# Nanobody design review: leucine-responsive regulatory protein

The target is the leucine-responsive regulatory protein from Gammaproteobacteria.

Target sequence: MEYSDEPNKLDKYDRRILAALQLDGRISYTDLGKKVGLTTTPCIERVRKLERAGYIEGYSARLSAKQLDAGLVVFVQISLDRSSKQTFEEFRLAIQNLDHVQECYLVTGSFDFLVKARVRDMRAYRDFLEEQLLAVPGVYGSTSIAAMETVKETLAIRV

Starting nanobody, numbered sequentially rather than by an antibody scheme: QVQLQESGGGLVQAGGSLRLSCAASGSISSTNVMGWYRQAPGKQRELVAAINYNGNTSYANSVKGRFTISRDNAANTVYLQMNSLKPEDTAVYYCNVLELRPGKPWERYWGQGTQVTVSS

All structures here are models, and every effect on binding is predicted rather than measured.

## Trial 1: Asn56Ser

Asn56Ser gives higher predicted affinity than the starting design. In CDR2, Asn56 lies against target Gln96 and hydrogen-bonds to it. Serine gives up the packing but keeps the bond, while binder Asn52 and Asn54 gain hydrogen bonds to target Gln96 and Asn97, respectively. The smaller side chain may let the loop settle better against this helix. The variant becomes the template, the running best on which further swaps are made.

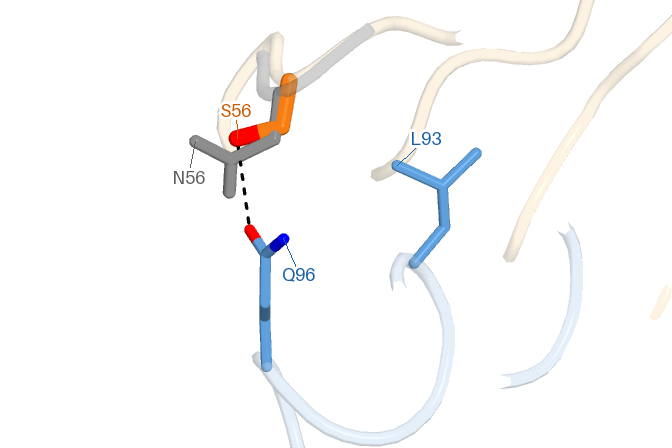
Asn56Ser, with the old side chain in gray, the new one in orange, and target Leu93 and Gln96 in blue. Dashes in these pictures mark polar contacts in a single prediction; the discussion ignores those that don't recur across predictions.

## Trial 2: Val33Glu

With Val33Glu, predicted binding is far weaker, and the template stands. Val33 in CDR1 rests on target Leu93 and Ala94, whereas the glutamate variant cannot be placed reliably on the target. Burying a charge against these nonpolar side chains is the likely cost.

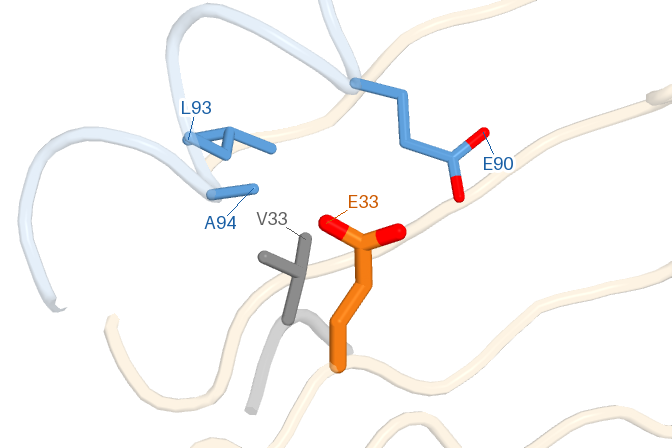
Val33Glu beside target Glu90, Leu93 and Ala94.

## Trial 3: Asn52Ala/Trp106Pro

Predicted affinity is much lower for Asn52Ala/Trp106Pro, so neither swap is kept. Asn52 in CDR2 sits against target Leu93 and hydrogen-bonds to its backbone and to Gln96. Trp106 in CDR3 covers target Ala94, Ala135, Val136 and Pro137 and hydrogen-bonds to the Gln132 backbone. The variant yields no dependable complex. Neither new side chain can supply those hydrogen bonds, and proline may also bend CDR3, so either swap could be responsible.

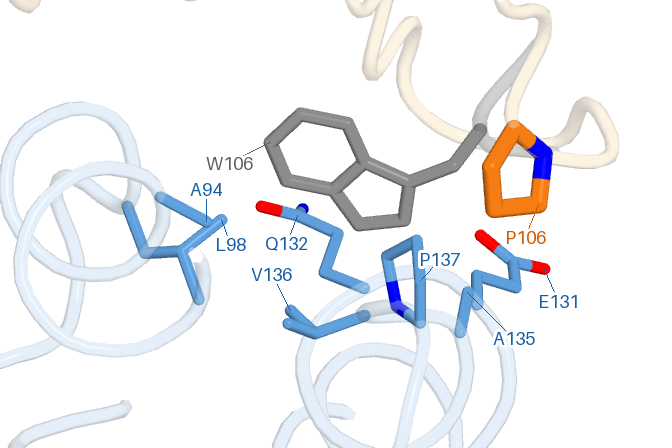
Trp106Pro with target Ala94, Gln132, Ala135, Val136 and Pro137.

## Trial 4: Thr31Val/Pro105Thr

Thr31Val/Pro105Thr makes predicted binding stronger. In the template, Thr31 of CDR1 only grazes target Asn97 and Leu98. Valine, with a methyl in place of the hydroxyl, fits snugly against Asn97. In CDR3, Pro105 skims target Glu131, and threonine remains peripheral near Glu131 and Ala135. Closer CDR1 packing or a less constrained CDR3 could explain the gain, but the two are not tested separately. Both swaps join Ser56 in the template.

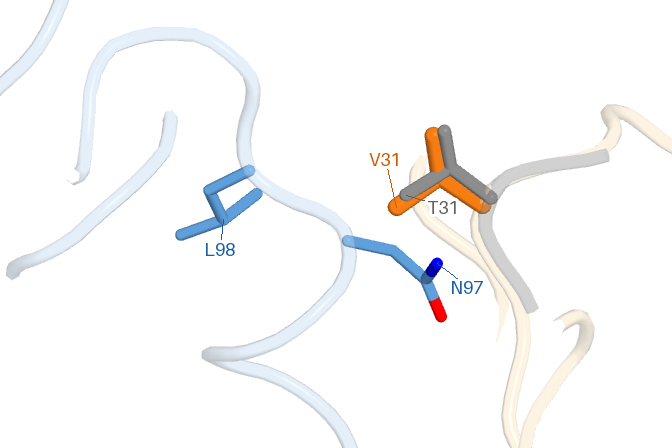
Thr31Val next to target Asn97 and Leu98.

## Trial 5: Leu98Arg

The binder swap Leu98Arg lowers predicted affinity sharply and is dropped. This CDR3 leucine makes a nonpolar contact with the ring of target Pro137, and with arginine the model finds no convincing binding arrangement. A long, charged side chain probably fits poorly in the leucine's space.

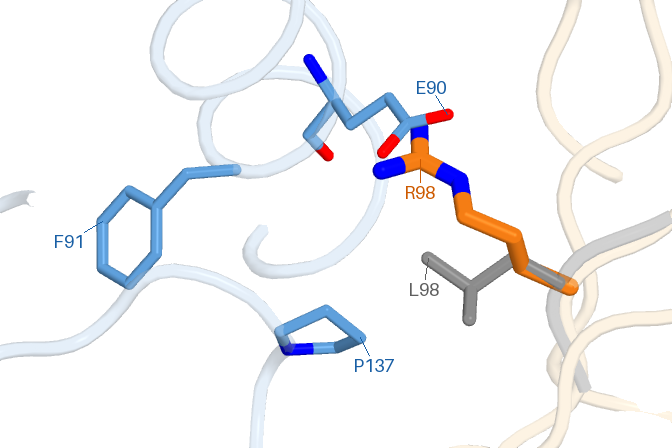
Leu98Arg, overlaid on the template's pose, with target Glu90, Phe91 and Pro137.

## Trial 6: Asn52Asp

Asn52Asp leaves predicted binding much weaker than the template's and is not adopted. Aspartate loses the hydrogen bonds to the target's Leu93 backbone and Gln96, retaining only faint contact with those residues and Asn97. Binder Val33 also loses its packing against target Ala94, and binder Ser56 its bond to Gln96. Although similar in shape to asparagine, aspartate cannot donate a side-chain hydrogen bond to a backbone carbonyl. This suggests that the amide helps seat the surrounding interface.

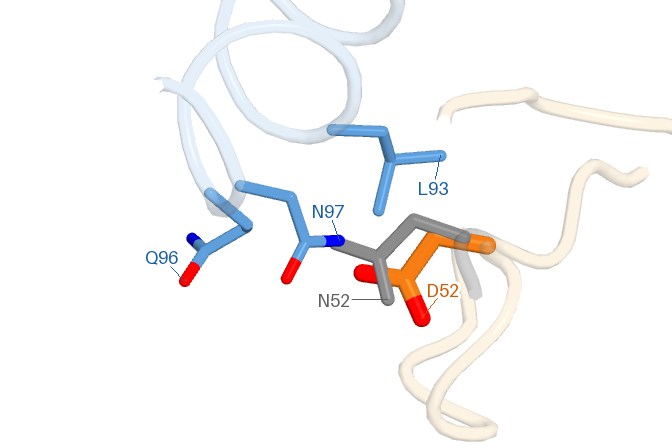
Asn52Asp facing target Leu93, Gln96 and Asn97.

## Trial 7: Val33Asp

Predicted affinity is far lower with Val33Asp, so valine stays. Its contacts with target Leu93 and Ala94 give way to a complex too uncertain to interpret. Acids of both lengths now fare badly here, which points to charge on a nonpolar patch and not merely to glutamate's size.

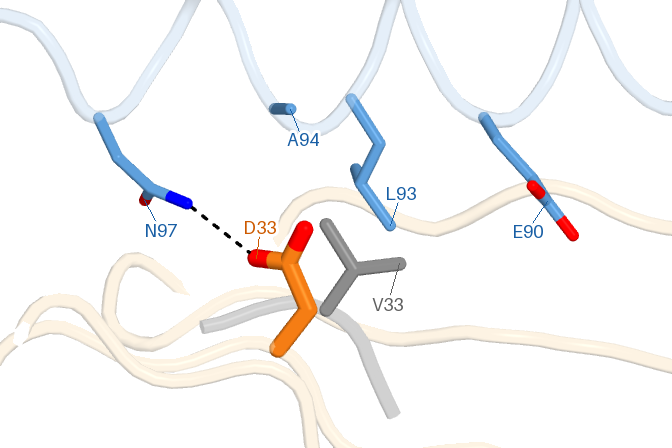
Val33Asp with target Glu90, Leu93, Ala94 and Asn97.

## Trial 8: Val33Leu

Val33Leu results in far weaker predicted binding and is set aside. Leucine still lies against target Leu93 and Ala94, but binder Asn52 loses its packing with Leu93 and trades its hydrogen bond to target Gln96 for one to Asn97. The extra bulk may shift CDR2 along the helix. Position 33 appears to need a compact shape as well as nonpolar character.

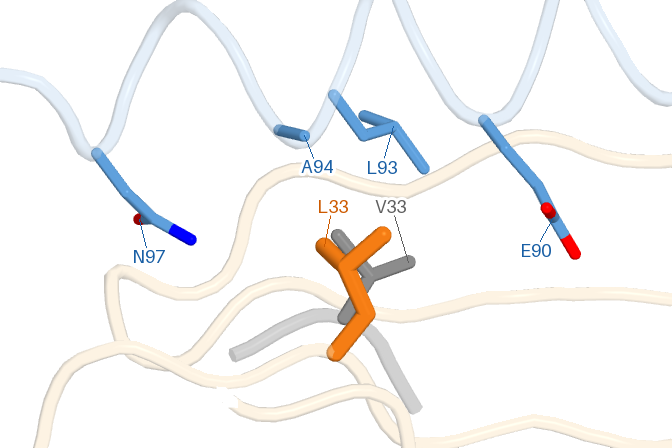
Val33Leu alongside target Glu90, Leu93, Ala94 and Asn97.

## Trial 9: Asn32His/Arg108Tyr

For Asn32His/Arg108Tyr, predicted affinity is lower, and the template is unchanged. Position 32 in CDR1 brushes target Asn97 with either side chain. In CDR3, Arg108 forms a salt bridge with target Glu90, which tyrosine replaces with a hydrogen bond and packing against Glu90 and Pro137. The added packing may not repay the lost charge pair, though an effect of His32 cannot be excluded.

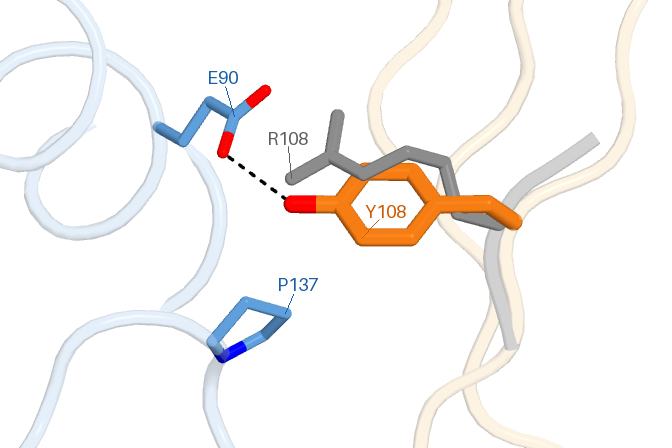
Arg108Tyr near target Glu90 and Pro137.

## Trial 10: Leu98Pro/Arg108Asn

Predicted binding becomes much weaker with Leu98Pro/Arg108Asn, and both swaps are discarded. In the template, these CDR3 residues provide packing against target Pro137 and the salt bridge to Glu90. No trustworthy pose emerges for the variant. Proline may distort the base of the loop, and short, neutral asparagine cannot form a salt bridge, but each swap's share is unknown.

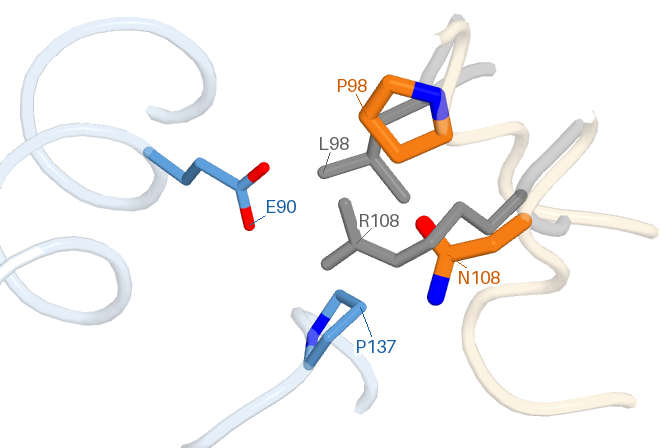
Leu98Pro/Arg108Asn, superimposed on the template's pose, with target Glu90 and Pro137.

## Trial 11: Ile51Val/Trp106Arg

Ile51Val/Trp106Arg has far lower predicted affinity and is not carried forward. Ile51 in CDR2 has only marginal contact with target Leu93, while Trp106 spans the nonpolar patch of target Ala94, Leu98, Ala135, Val136 and Pro137. The variant's placement is unresolved. A charge on that patch is a plausible cause, although Ile51Val may contribute.

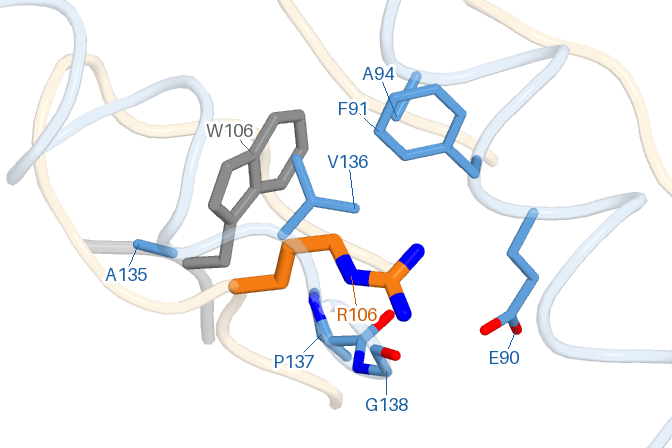
Trp106Arg, laid over the template's pose, with target Glu90, Phe91, Ala94 and Ala135 through Gly138.

## Trial 12: Asn54Leu/Trp106His

With Asn54Leu/Trp106His, predicted binding is much weaker, so the template holds. Asn54 in CDR2 only skirts target Gln96 and Asn97 in the current template, whereas Trp106 is broadly engaged. The model cannot settle on a complex for the variant. Histidine keeps an aromatic ring but is smaller and more polar, so it probably covers the tryptophan's patch poorly. The effect of Leu54 is not isolated.

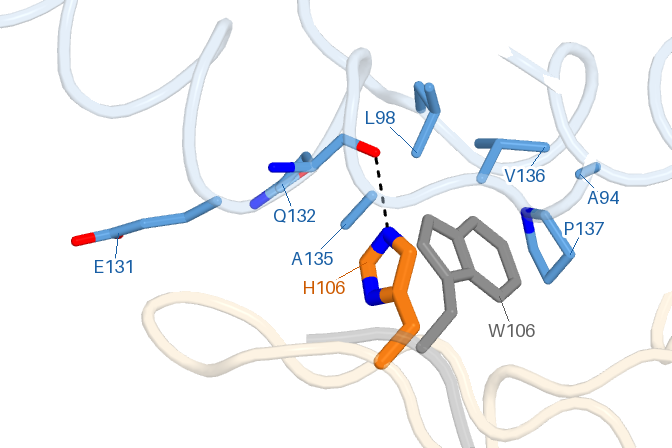
Trp106His among target Ala94, Leu98, Gln132, Ala135, Val136 and Pro137.

## Trial 13: Tyr53Ile

Tyr53Ile leaves predicted affinity about the same, and the template keeps tyrosine. Either side chain at this CDR2 position makes only glancing contact with target Asn97, so the aromatic ring seems to add little to the interface.

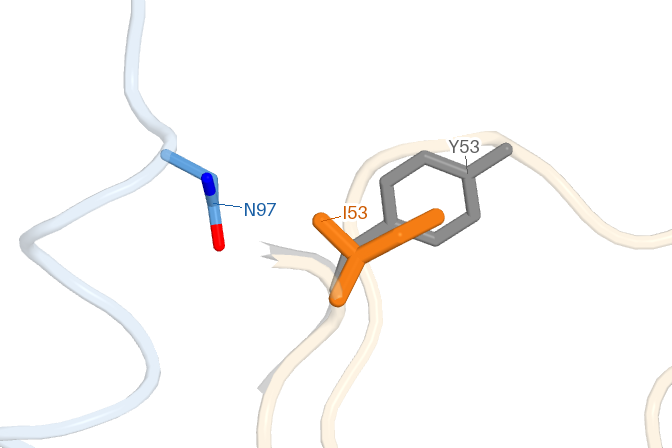
Tyr53Ile beside target Asn97.

## Trial 14: Ile51Tyr

Predicted binding is far weaker after Ile51Tyr, and isoleucine is retained. Ile51 scarcely reaches target Leu93 and the variant has no reliable pose, so the contacts do not explain the loss. This position usually faces into a nanobody's core, where a bulky tyrosine could disturb the support for CDR2.

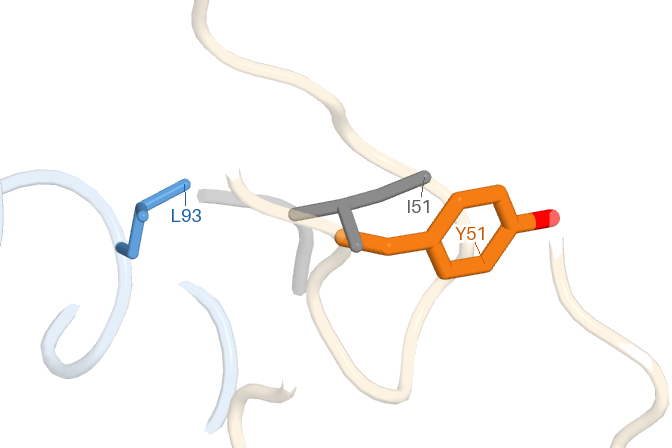
Ile51Tyr with target Leu93.

## Trial 15: Asn54Phe

Asn54Phe makes no appreciable difference to predicted affinity and is not taken up. Phenylalanine lies against target Gln96 and Asn97, which asparagine only grazes, and binder Asn32 gains a backbone hydrogen bond with Asn97. Covering polar amides with a nonpolar ring may cost about as much as the new contacts return.

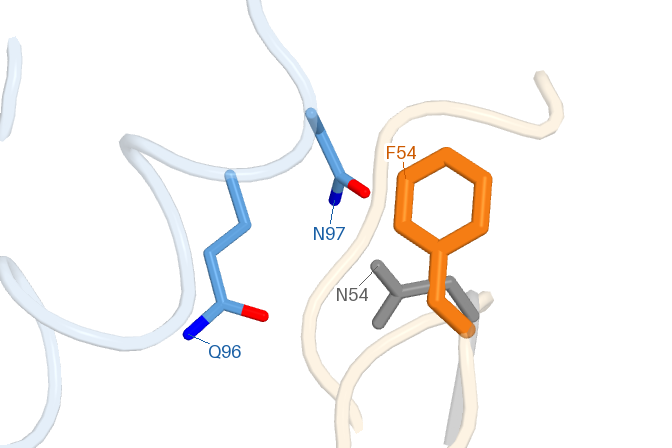
Asn54Phe next to target Gln96 and Asn97.

## Trial 16: Asn52Leu/Thr57Phe

Asn52Leu/Thr57Phe gives much lower predicted affinity, leaving the template as it is. Leucine cannot reproduce the Asn52 hydrogen bonds to the target's Leu93 backbone and Gln96. Thr57, also in CDR2, has little contact with Leu93 to lose. No credible complex is found. Losing the amide would fit the Asn52Asp result, but the bulk of Phe57 could also matter.

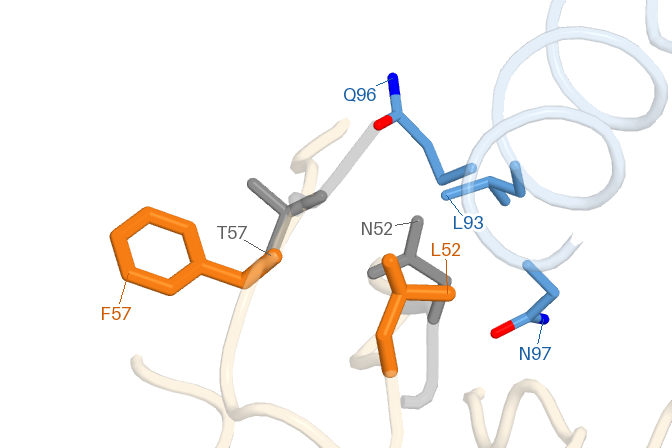
Asn52Leu/Thr57Phe with target Leu93, Gln96 and Asn97.

## Trial 17: Trp106Ile

Trp106Ile makes predicted binding far weaker, so tryptophan stays. Isoleucine contacts target Gln132, Ala135 and Val136, but loses the packing with Ala94, Leu98 and Pro137 and the bond to the Gln132 backbone. Binder Val33, Asn52 and Leu100 also lose packing against target Ala94, Leu93 and Gln132, respectively. New CDR2 contacts with target Gln96 and Asn97 do not compensate. This single swap shows that hydrophobicity alone is insufficient in the model: the indole's breadth and its hydrogen-bond donor probably both count.

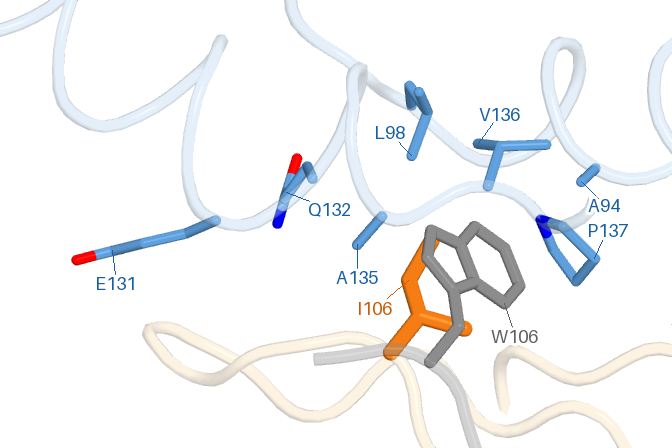
Trp106Ile amid target Ala94, Leu98, Gln132, Ala135, Val136 and Pro137.

## Trial 18: Leu98Met/Leu100Ile

Predicted affinity is lower for Leu98Met/Leu100Ile, and both CDR3 leucines remain. Methionine keeps the contact with target Pro137 and adds one with Glu90, while Ile100 rests on target Gln132 as leucine does. These contacts do not account for the decline. Methionine's flexibility or isoleucine's branching near the backbone could carry a cost.

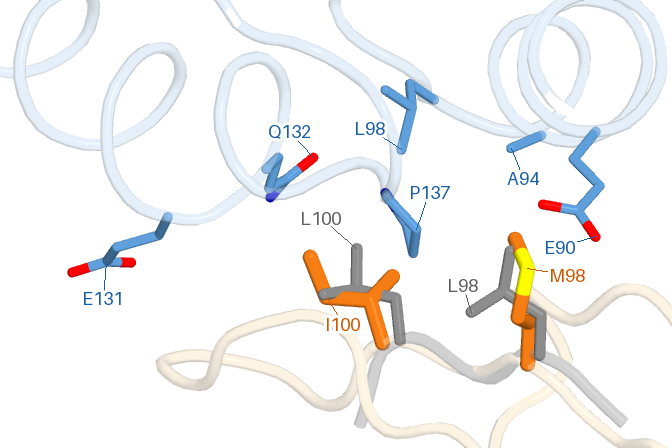
Leu98Met/Leu100Ile with target Glu90, Ala94, Gln132 and Pro137.

## Final design: Thr31Val/Asn56Ser/Pro105Thr

The best design is the template from trial 4: QVQLQESGGGLVQAGGSLRLSCAASGSISSVNVMGWYRQAPGKQRELVAAINYNGSTSYANSVKGRFTISRDNAANTVYLQMNSLKPEDTAVYYCNVLELRPGKTWERYWGQGTQVTVSS

Its predicted affinity is far higher than the starting nanobody's, and its interface is modeled with moderate confidence.

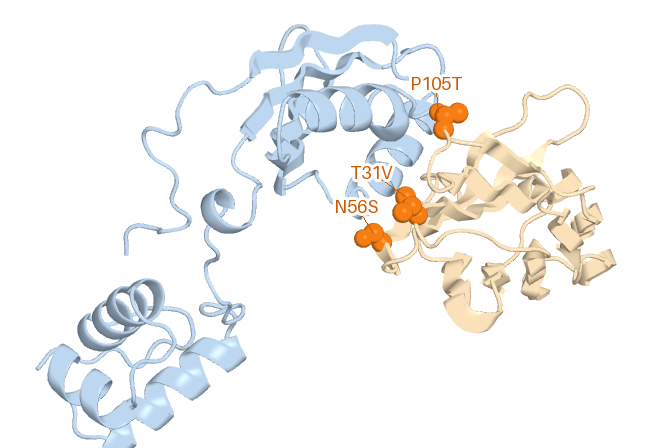
The final complex, with the target in pale blue, the binder in pale orange and the Thr31Val/Asn56Ser/Pro105Thr side chains as orange spheres.

## What this target wants from a binder

The predictions favor closely fitted nonpolar side chains over target Leu93 and Ala94 and the loop from Ala135 to Pro137. On the binder, that means tryptophan at 106, compact valine at 33 and leucine at 98. Acids or a larger leucine at 33, arginine at 98 and isoleucine at 106 are all strongly disfavored.

Around that core, the favored design has specific polar partners. Binder Asn52 bonds to the target's Leu93 backbone and Gln96, and a small serine at 56 also serves Gln96. Binder Arg108 pairs with target Glu90 and appears worth keeping, though it is only changed alongside other swaps. Framework Tyr37, Leu47 and Ser58 meet target Gln86, Glu89 and Glu90 between them, but remain untested.

Binder Val31 and Thr105 are favored as a pair, and positions 53 and 54 each tolerate a nonpolar swap without gain. The predictions argue against a bulky residue at 51, against giving up the amide at 52, and against assuming that added contact will make up for a lost hydrogen bond, charge pair or close fit.